# Substitutions in a minibinder against a HicA family toxin

The target was a HicA family toxin of a type II toxin-antitoxin system, from the Terrabacteria group.

Target sequence: MVKKQKRYQRMINDQKNISFNDFVFIILAFGFKQNRVTGSHHIYDHPDVPQSVSVQPDGNQAKPYQIRQFLRLIKKYNLTMTDKTDTDETDQDTEGEATDD

Starting binder sequence: GNSEESEEATRRLMERVVSVVTRVGREEGVSDEDIRLAVENIRKLYRKGGPRVDSEDLEILLLNYPSQKIVAKIMRALA

Structure prediction before any mutation:
């Protein structure tokens, strides 16, 4: 199973316990690119999305409603995780259970 | 299609959204900087999305601005 897909599934299932760094990792995995950081706001853009994703850490954690916003945005624009991982521990150990779209 | 009429309608909607977001933000004590950042994203939404922008785009954007209570107040004012 691909590790970034596993992290994404955990985020869907338990939005209250996702670290900010894990949330950022998933945002990048969907093809967003960091635009800037201003104050506490980390701002990400995607070429196919006509709005920025602005996220703020709560301590070390992501805010659940920002995760929900992100999940709605990727659904609306039919974004998928890029499979072009730069050897991101996505080794091909087993792919039988991967429900890749 | 009708890009000039569509752009004008989009601009008027954007201006209304910006006005409501700014007013409610100030009423609820949101900082001027947070209001400015939200307005920047609203302007980007309507400029890049143009006539493709729908109410769901705005709902999604507003879910993050600035808190759930304030979002609900803004959505009521826009309805």
């Amino acid at each position: 199973m691909v590790k970034k897909q596993k992290r994404y599934q955990r985020m869907i299932n338990d939005q209250k316990n996702i670290s900010f760094n894990d949330f950022v990792f998933i945002i990048l995995a969907f093809g967003f690119k960091q635009n800037r950081v201003t104050g506490s706001h980390h701002i990400y853009d995607h070429p196919d999305v006509p709005q920025s994703v602005s996220v703020q850490p709560d301590g070390n954690q992501a805010k659940p409603y920002q995760i929900r916003q992100f999940l709605r945005l990727i659904k609306k624009y039919n974004l998928t995780m890029t499979d072009k991982t730069d050897t991101d521990e996505t080794d091909q150990d087993t792919e039988g259970e991967a429900t890749d779209d | 299609g009708n890009s000039e009429e569509s752009e004008e309608a989009t601009r008027r909607l954007m201006e209304r959204v910006v006005s409501v977001v700014t007013r409610v933000g100030r009423e609820e004590g949101v900082s001027d900087e947070d209001i400015r950042l939200a307005v920047e994203n609203i302007r980007k939404l309507y400029r890049k999305g143009g006539p493709r922008v729908d109410s769901e785009d705005l709902e999604i954007l507003l879910l993050n601005y600035p808190s759930q209570k304030i979002v609900a107040k803004i959505m009521r004012a826009l309805a």

All structures were modelled and all effects on binding were predicted from them, not measured.

## K48R + Y65F

In the starting binder, the first reference, K48 in helix 2 rested on target P50, while loop residue Y65 made no stable target contact. The K48R + Y65F change was predicted to help binding, and this variant became the reference. R48 kept the proline contact and hydrogen-bonded to the backbone of target H46, P47 and V49, whereas F65 only grazed target Y65. Arginine's multiple hydrogen-bond donors may suit this target loop, but neither substitution was tested alone.

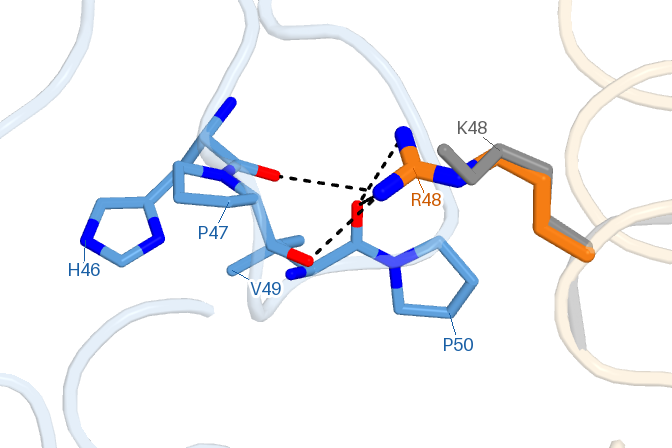
K48R with target H46, P47, V49 and P50 (old side chain gray, new side chain orange, target residues blue). The close-ups each come from a single predicted structure, whose polar contacts are dashed; the description keeps to bonds found in a majority of the models.

## N41E + E56D

Binder N41, in helix 2, hydrogen-bonded to the backbone of target S52, and E56, in helix 3, formed salt bridges with target R72 and K76. For predicted binding, N41E + E56D was very harmful. Both new residues kept these partners, but the binder lost hydrogen bonds from D34 to target H41 and from L45 to target P50. The added charge or the shorter acid may have shifted the binder.

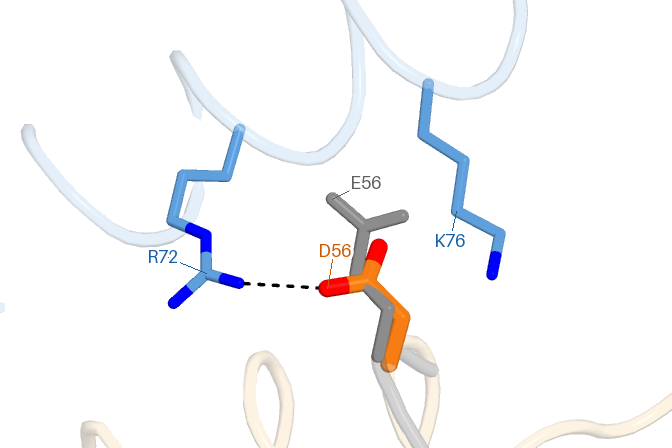
E56D with target R72 and K76.

## N64L

Binder loop residue N64 lightly touched target S54, Y65, Q66 and Q69. Relative to the reference, N64L lowered predicted affinity. Leucine only brushed target S54, and the backbone of binder L61 lost its hydrogen bond to target Q69. These largely polar surroundings may accommodate an amide better than a hydrocarbon.

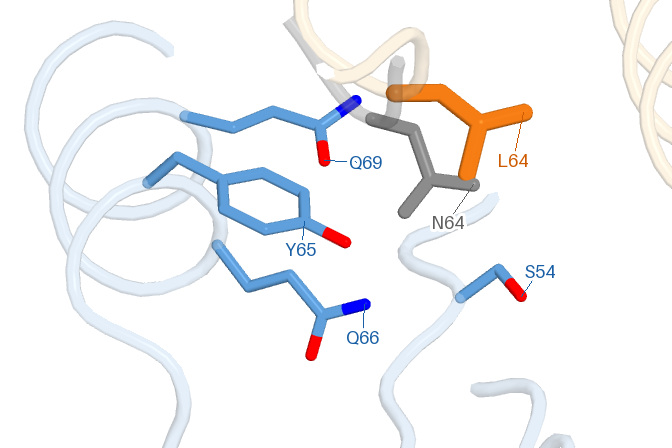
N64L with target S54, Y65, Q66 and Q69.

## L61A

Binder L61, in helix 3, lay against target Q51, and its backbone hydrogen-bonded to target Q51 and Q69. L61A improved modelled binding and joined K48R + Y65F in the reference. Alanine still touched Q51 without those hydrogen bonds, while binder E56, L63 and Q68 gained packing against target R72, Q66 and Y65, respectively. Removing bulk perhaps let neighbouring segments settle closer.

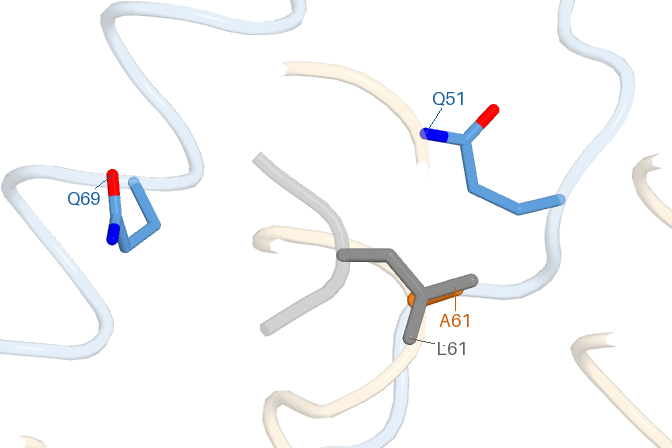
L61A with target Q51 and Q69.

## D57S

Binder D57, in helix 3, formed a salt bridge with target K76 and hydrogen bonds with target Y77 and Q51. The D57S variant was predicted to bind about as strongly as the reference and was not retained. Serine kept only the bond from its backbone to Q51. Binder E56 gained packing against target K76, possibly offsetting the loss.

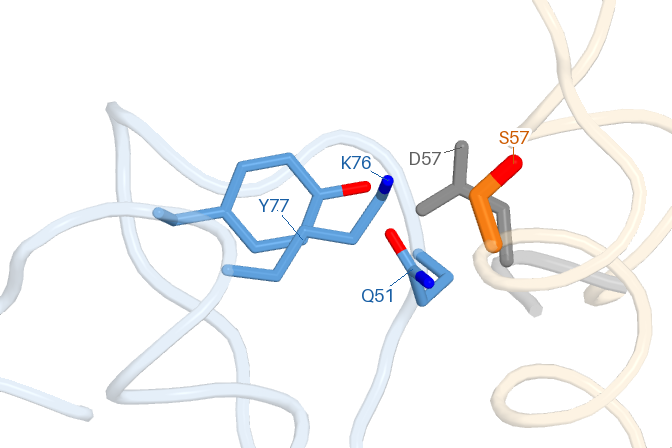
D57S with target Q51, K76 and Y77.

## Q68E

Binder Q68, in helix 4, contacted target Y65 and hydrogen-bonded to target R68. The Q68E change was roughly neutral for computed binding and was not carried forward. Glutamate kept the tyrosine contact and formed a salt bridge with the arginine. The cost of desolvating a charge may have cancelled the added attraction.

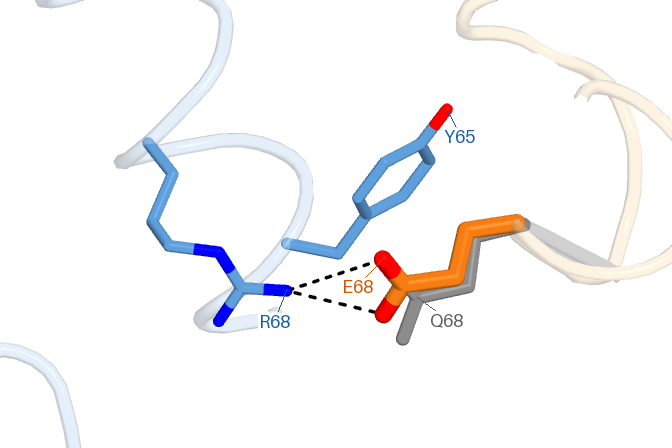
Q68E with target Y65 and R68.

## D57S + L63G

Binder D57 engaged target Q51, K76 and Y77, while loop residue L63 packed against target Y65, Q66 and Q69, its backbone hydrogen-bonding to Q66. For modelled binding, D57S + L63G was strongly detrimental. Both positions were left with only marginal contact. Because D57S alone had been tolerated, the likelier cause was glycine, which removes packing and loosens the backbone, although the substitutions may have acted jointly.

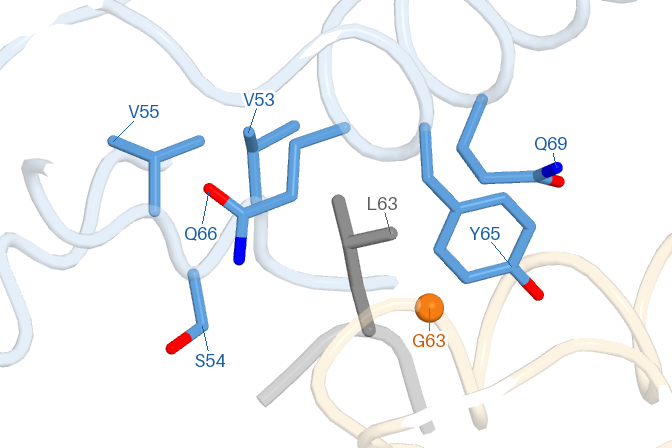
L63G with target V53, S54, V55, Y65, Q66 and Q69.

## L63F

Phenylalanine replaced binder L63, which lay along the target helix bearing Y65, Q66 and Q69. Against the reference, L63F reduced predicted affinity. The ring reached target V53, V55 and F70, but the contact with target Y65 and the hydrogen bond to Q66 disappeared. Its bulk may have displaced the binder loop, outweighing the new hydrophobic contacts.

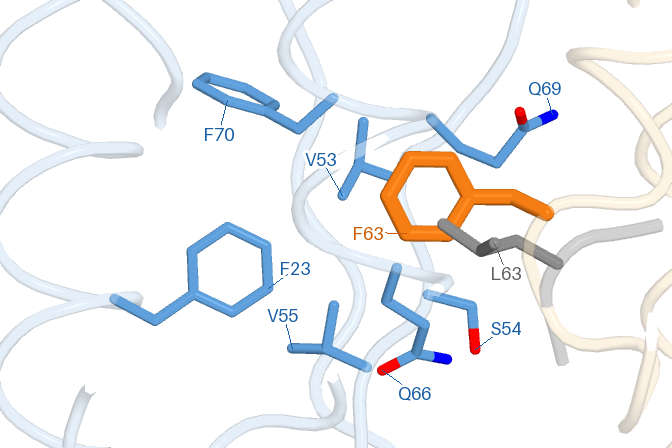
L63F with target F23, V53, V55, Q66, Q69 and F70.

## L63K

The same binder leucine, beside target Y65, Q66 and Q69, was changed to lysine. L63K greatly weakened computed binding. Lysine packed only against target V53 and Q69, without the hydrogen bond to Q66. A charge was probably poorly accommodated at this partly hydrophobic site.

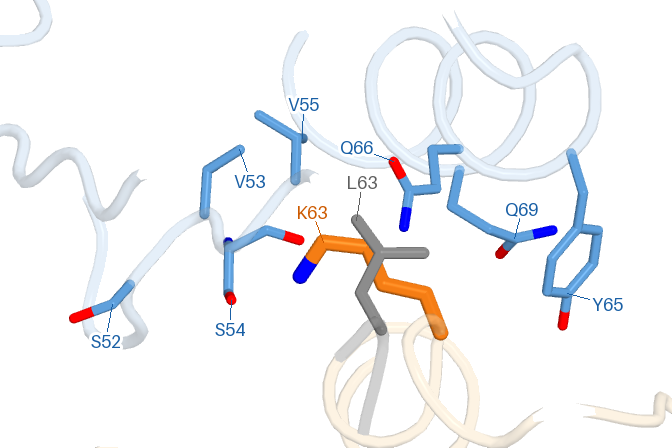
L63K with target V53, Y65, Q66, Q69 and nearby residues.

## L63V

Valine offered a shorter aliphatic side chain where binder L63 met target Y65, Q66 and Q69. The L63V variant was expected to bind about as strongly as the reference, which kept leucine. Valine lost the Y65 contact but preserved packing with both glutamines and the hydrogen bond from its backbone to Q66, which apparently sufficed.

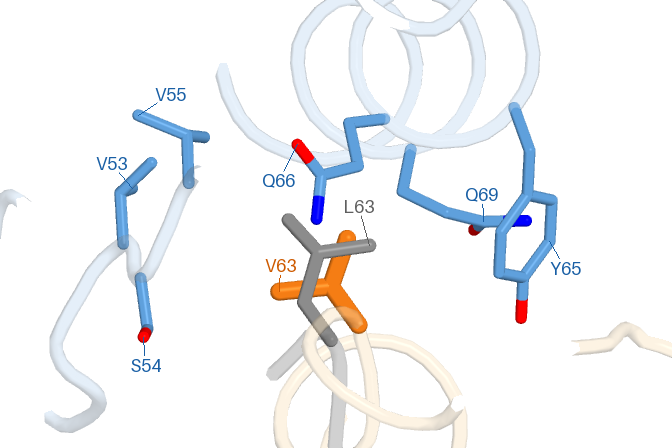
L63V with target V53, S54, V55, Y65, Q66 and Q69.

## N41H

Binder N41 sat against target strand residue S52 and hydrogen-bonded to its backbone. The N41H change hurt predicted binding. Histidine touched target I43, S52 and S54 but lacked the hydrogen bond. A small, neutral amide may fit this strand better than a ring.

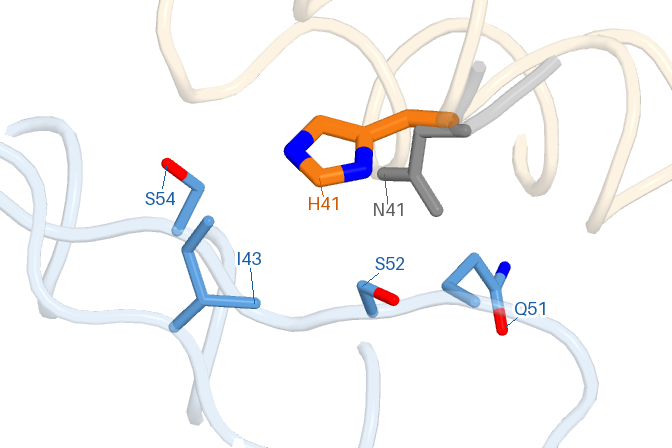
N41H with target I43, Q51, S52 and S54.

## R48H

In the reference, binder R48 rested on target P50 and hydrogen-bonded to the backbone of target P47 and V49. For computed binding, R48H was harmful. Only the proline contact survived, suggesting that histidine was too short to reach the backbone carbonyls.

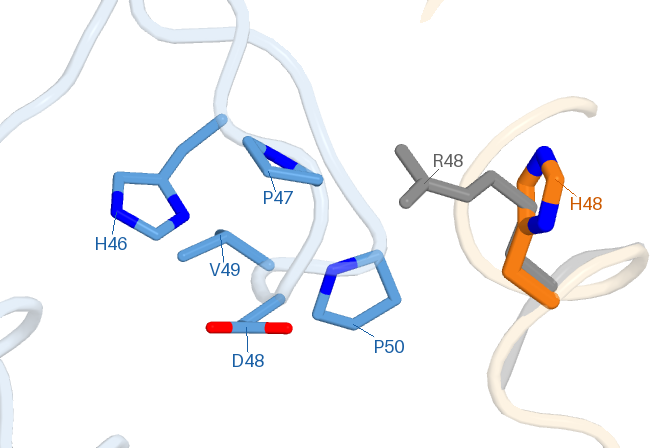
R48H with the target loop from H46 to P50.

## E56N

Binder E56 packed against target R72 and formed a salt bridge with it. Compared with the reference, E56N lowered modelled affinity. Asparagine preserved the packing but not the ion pair, so the missing negative charge was a plausible cause.

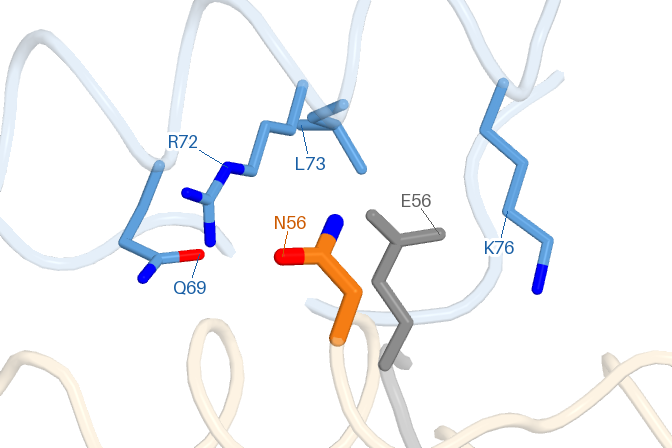
E56N with target Q69, R72, L73 and K76.

## L37H + R48Y

Binder L37, in helix 2, contacted target T38 and H41, while R48 engaged target P47, V49 and P50. L37H + R48Y markedly weakened predicted binding. H37 exchanged target T38 for I43, and Y48 kept only the proline contact. The lost hydrogen bonds to the loop probably contributed, as with R48H, but the effect of L37H was not isolated.

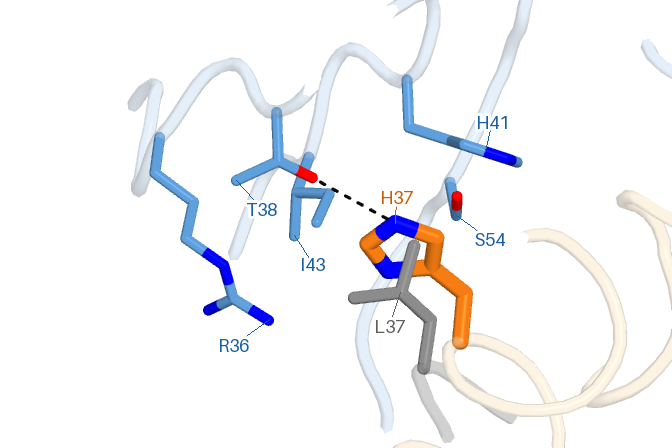
L37H with target R36, T38, H41, I43 and S54.

## D57Y

Tyrosine replaced binder D57, the polar partner of target Q51, K76 and Y77. The D57Y variant was predicted to bind much less strongly. The ring lay against K76 and Y77 without polar bonds, and binder L37, L45 and A61 lost packing elsewhere. Since serine had been tolerated, bulk was a likelier cause than the missing charge.

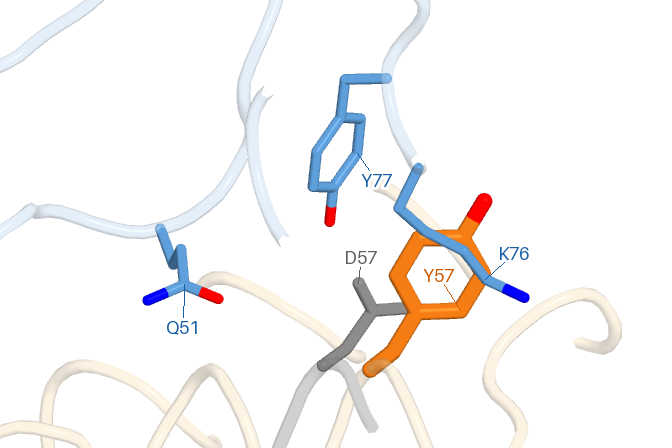
D57Y with target Q51, K76 and Y77.

## E40R + E59Y

Binder E40, in helix 2, and E59, in helix 3, formed salt bridges with target R36 and R72, respectively. The E40R + E59Y change hurt modelled binding. R40 brought a like charge near target R36, Y59 only grazed target Q69, and binder E56 also lost its bridge to R72. Poorer charge complementarity probably explained the result, though neither substitution could be singled out.

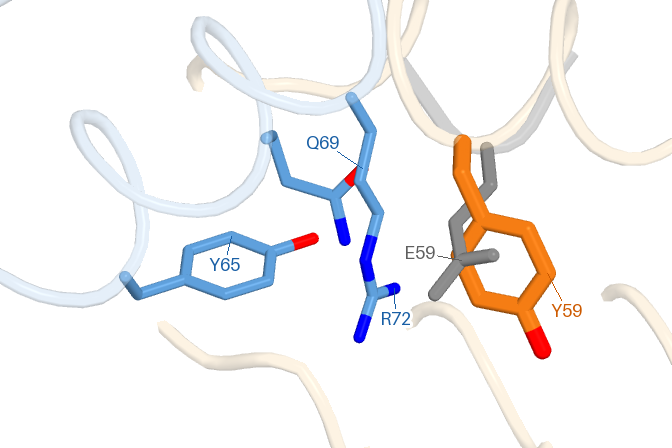
E59Y with target Y65, Q69 and R72.

## K44A

Binder K44, in helix 2, formed a salt bridge with target D45 and a hydrogen bond with target S52. For predicted binding, K44A was very harmful. Alanine lost both interactions and scarcely reached target P50, suggesting that lysine had anchored this helix to the target strands.

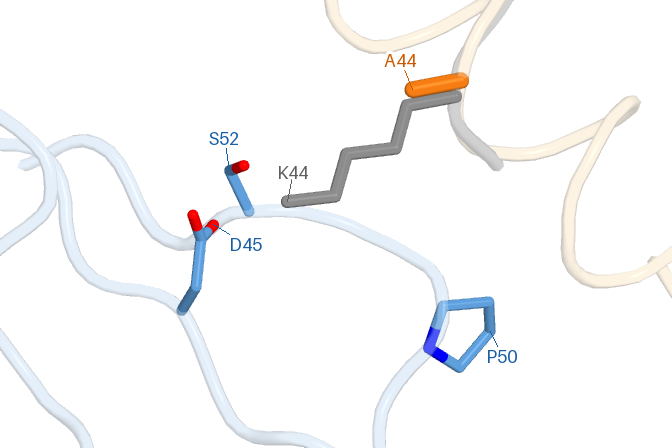
K44A with target D45, P50 and S52.

## K48R + L61A + Y65F

The best design carried K48R + L61A + Y65F. It was predicted to bind far better than the starting binder, and its interface was modelled with confidence.

Final binder sequence: GNSEESEEATRRLMERVVSVVTRVGREEGVSDEDIRLAVENIRKLYRRGGPRVDSEDLEIALLNFPSQKIVAKIMRALA

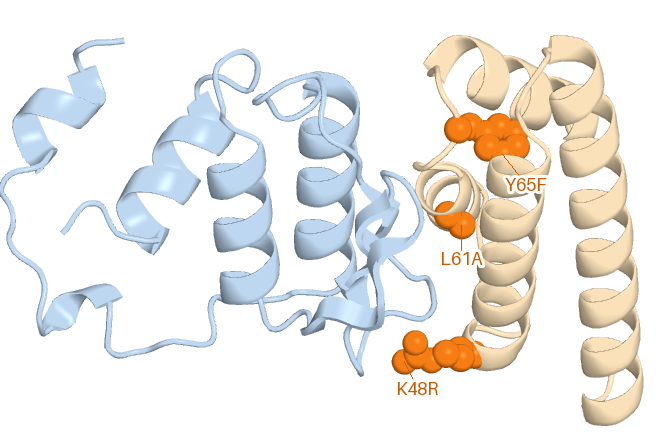
The final complex, with the target pale blue, the binder pale orange and the substituted side chains as orange spheres.

## What the predictions favored

Along binder helix 2, the predictions favored lysine at 44 for target D45 and S52, asparagine at 41 for the S52 backbone, and arginine at 48 for the target loop around P47. Acids suited the target's arginines, with binder E56 and E59 facing R72 and binder E40 facing R36. Support for E40 and E59, and for binder L37 against target T38 and H41, came only from paired substitutions.

Size appeared to matter elsewhere on the binder. Alanine was preferred to leucine at 61, beside target Q51; position 57 accepted aspartate or serine; and position 63 did best with leucine or valine against target Q66 and Q69. Glutamine and glutamate served about equally at 68.

The predictions disfavored an aromatic ring at binder position 57 or 63, lysine and probably glycine at 63, leucine at 64, and removal of the polar interactions at 41, 44, 48 or 56.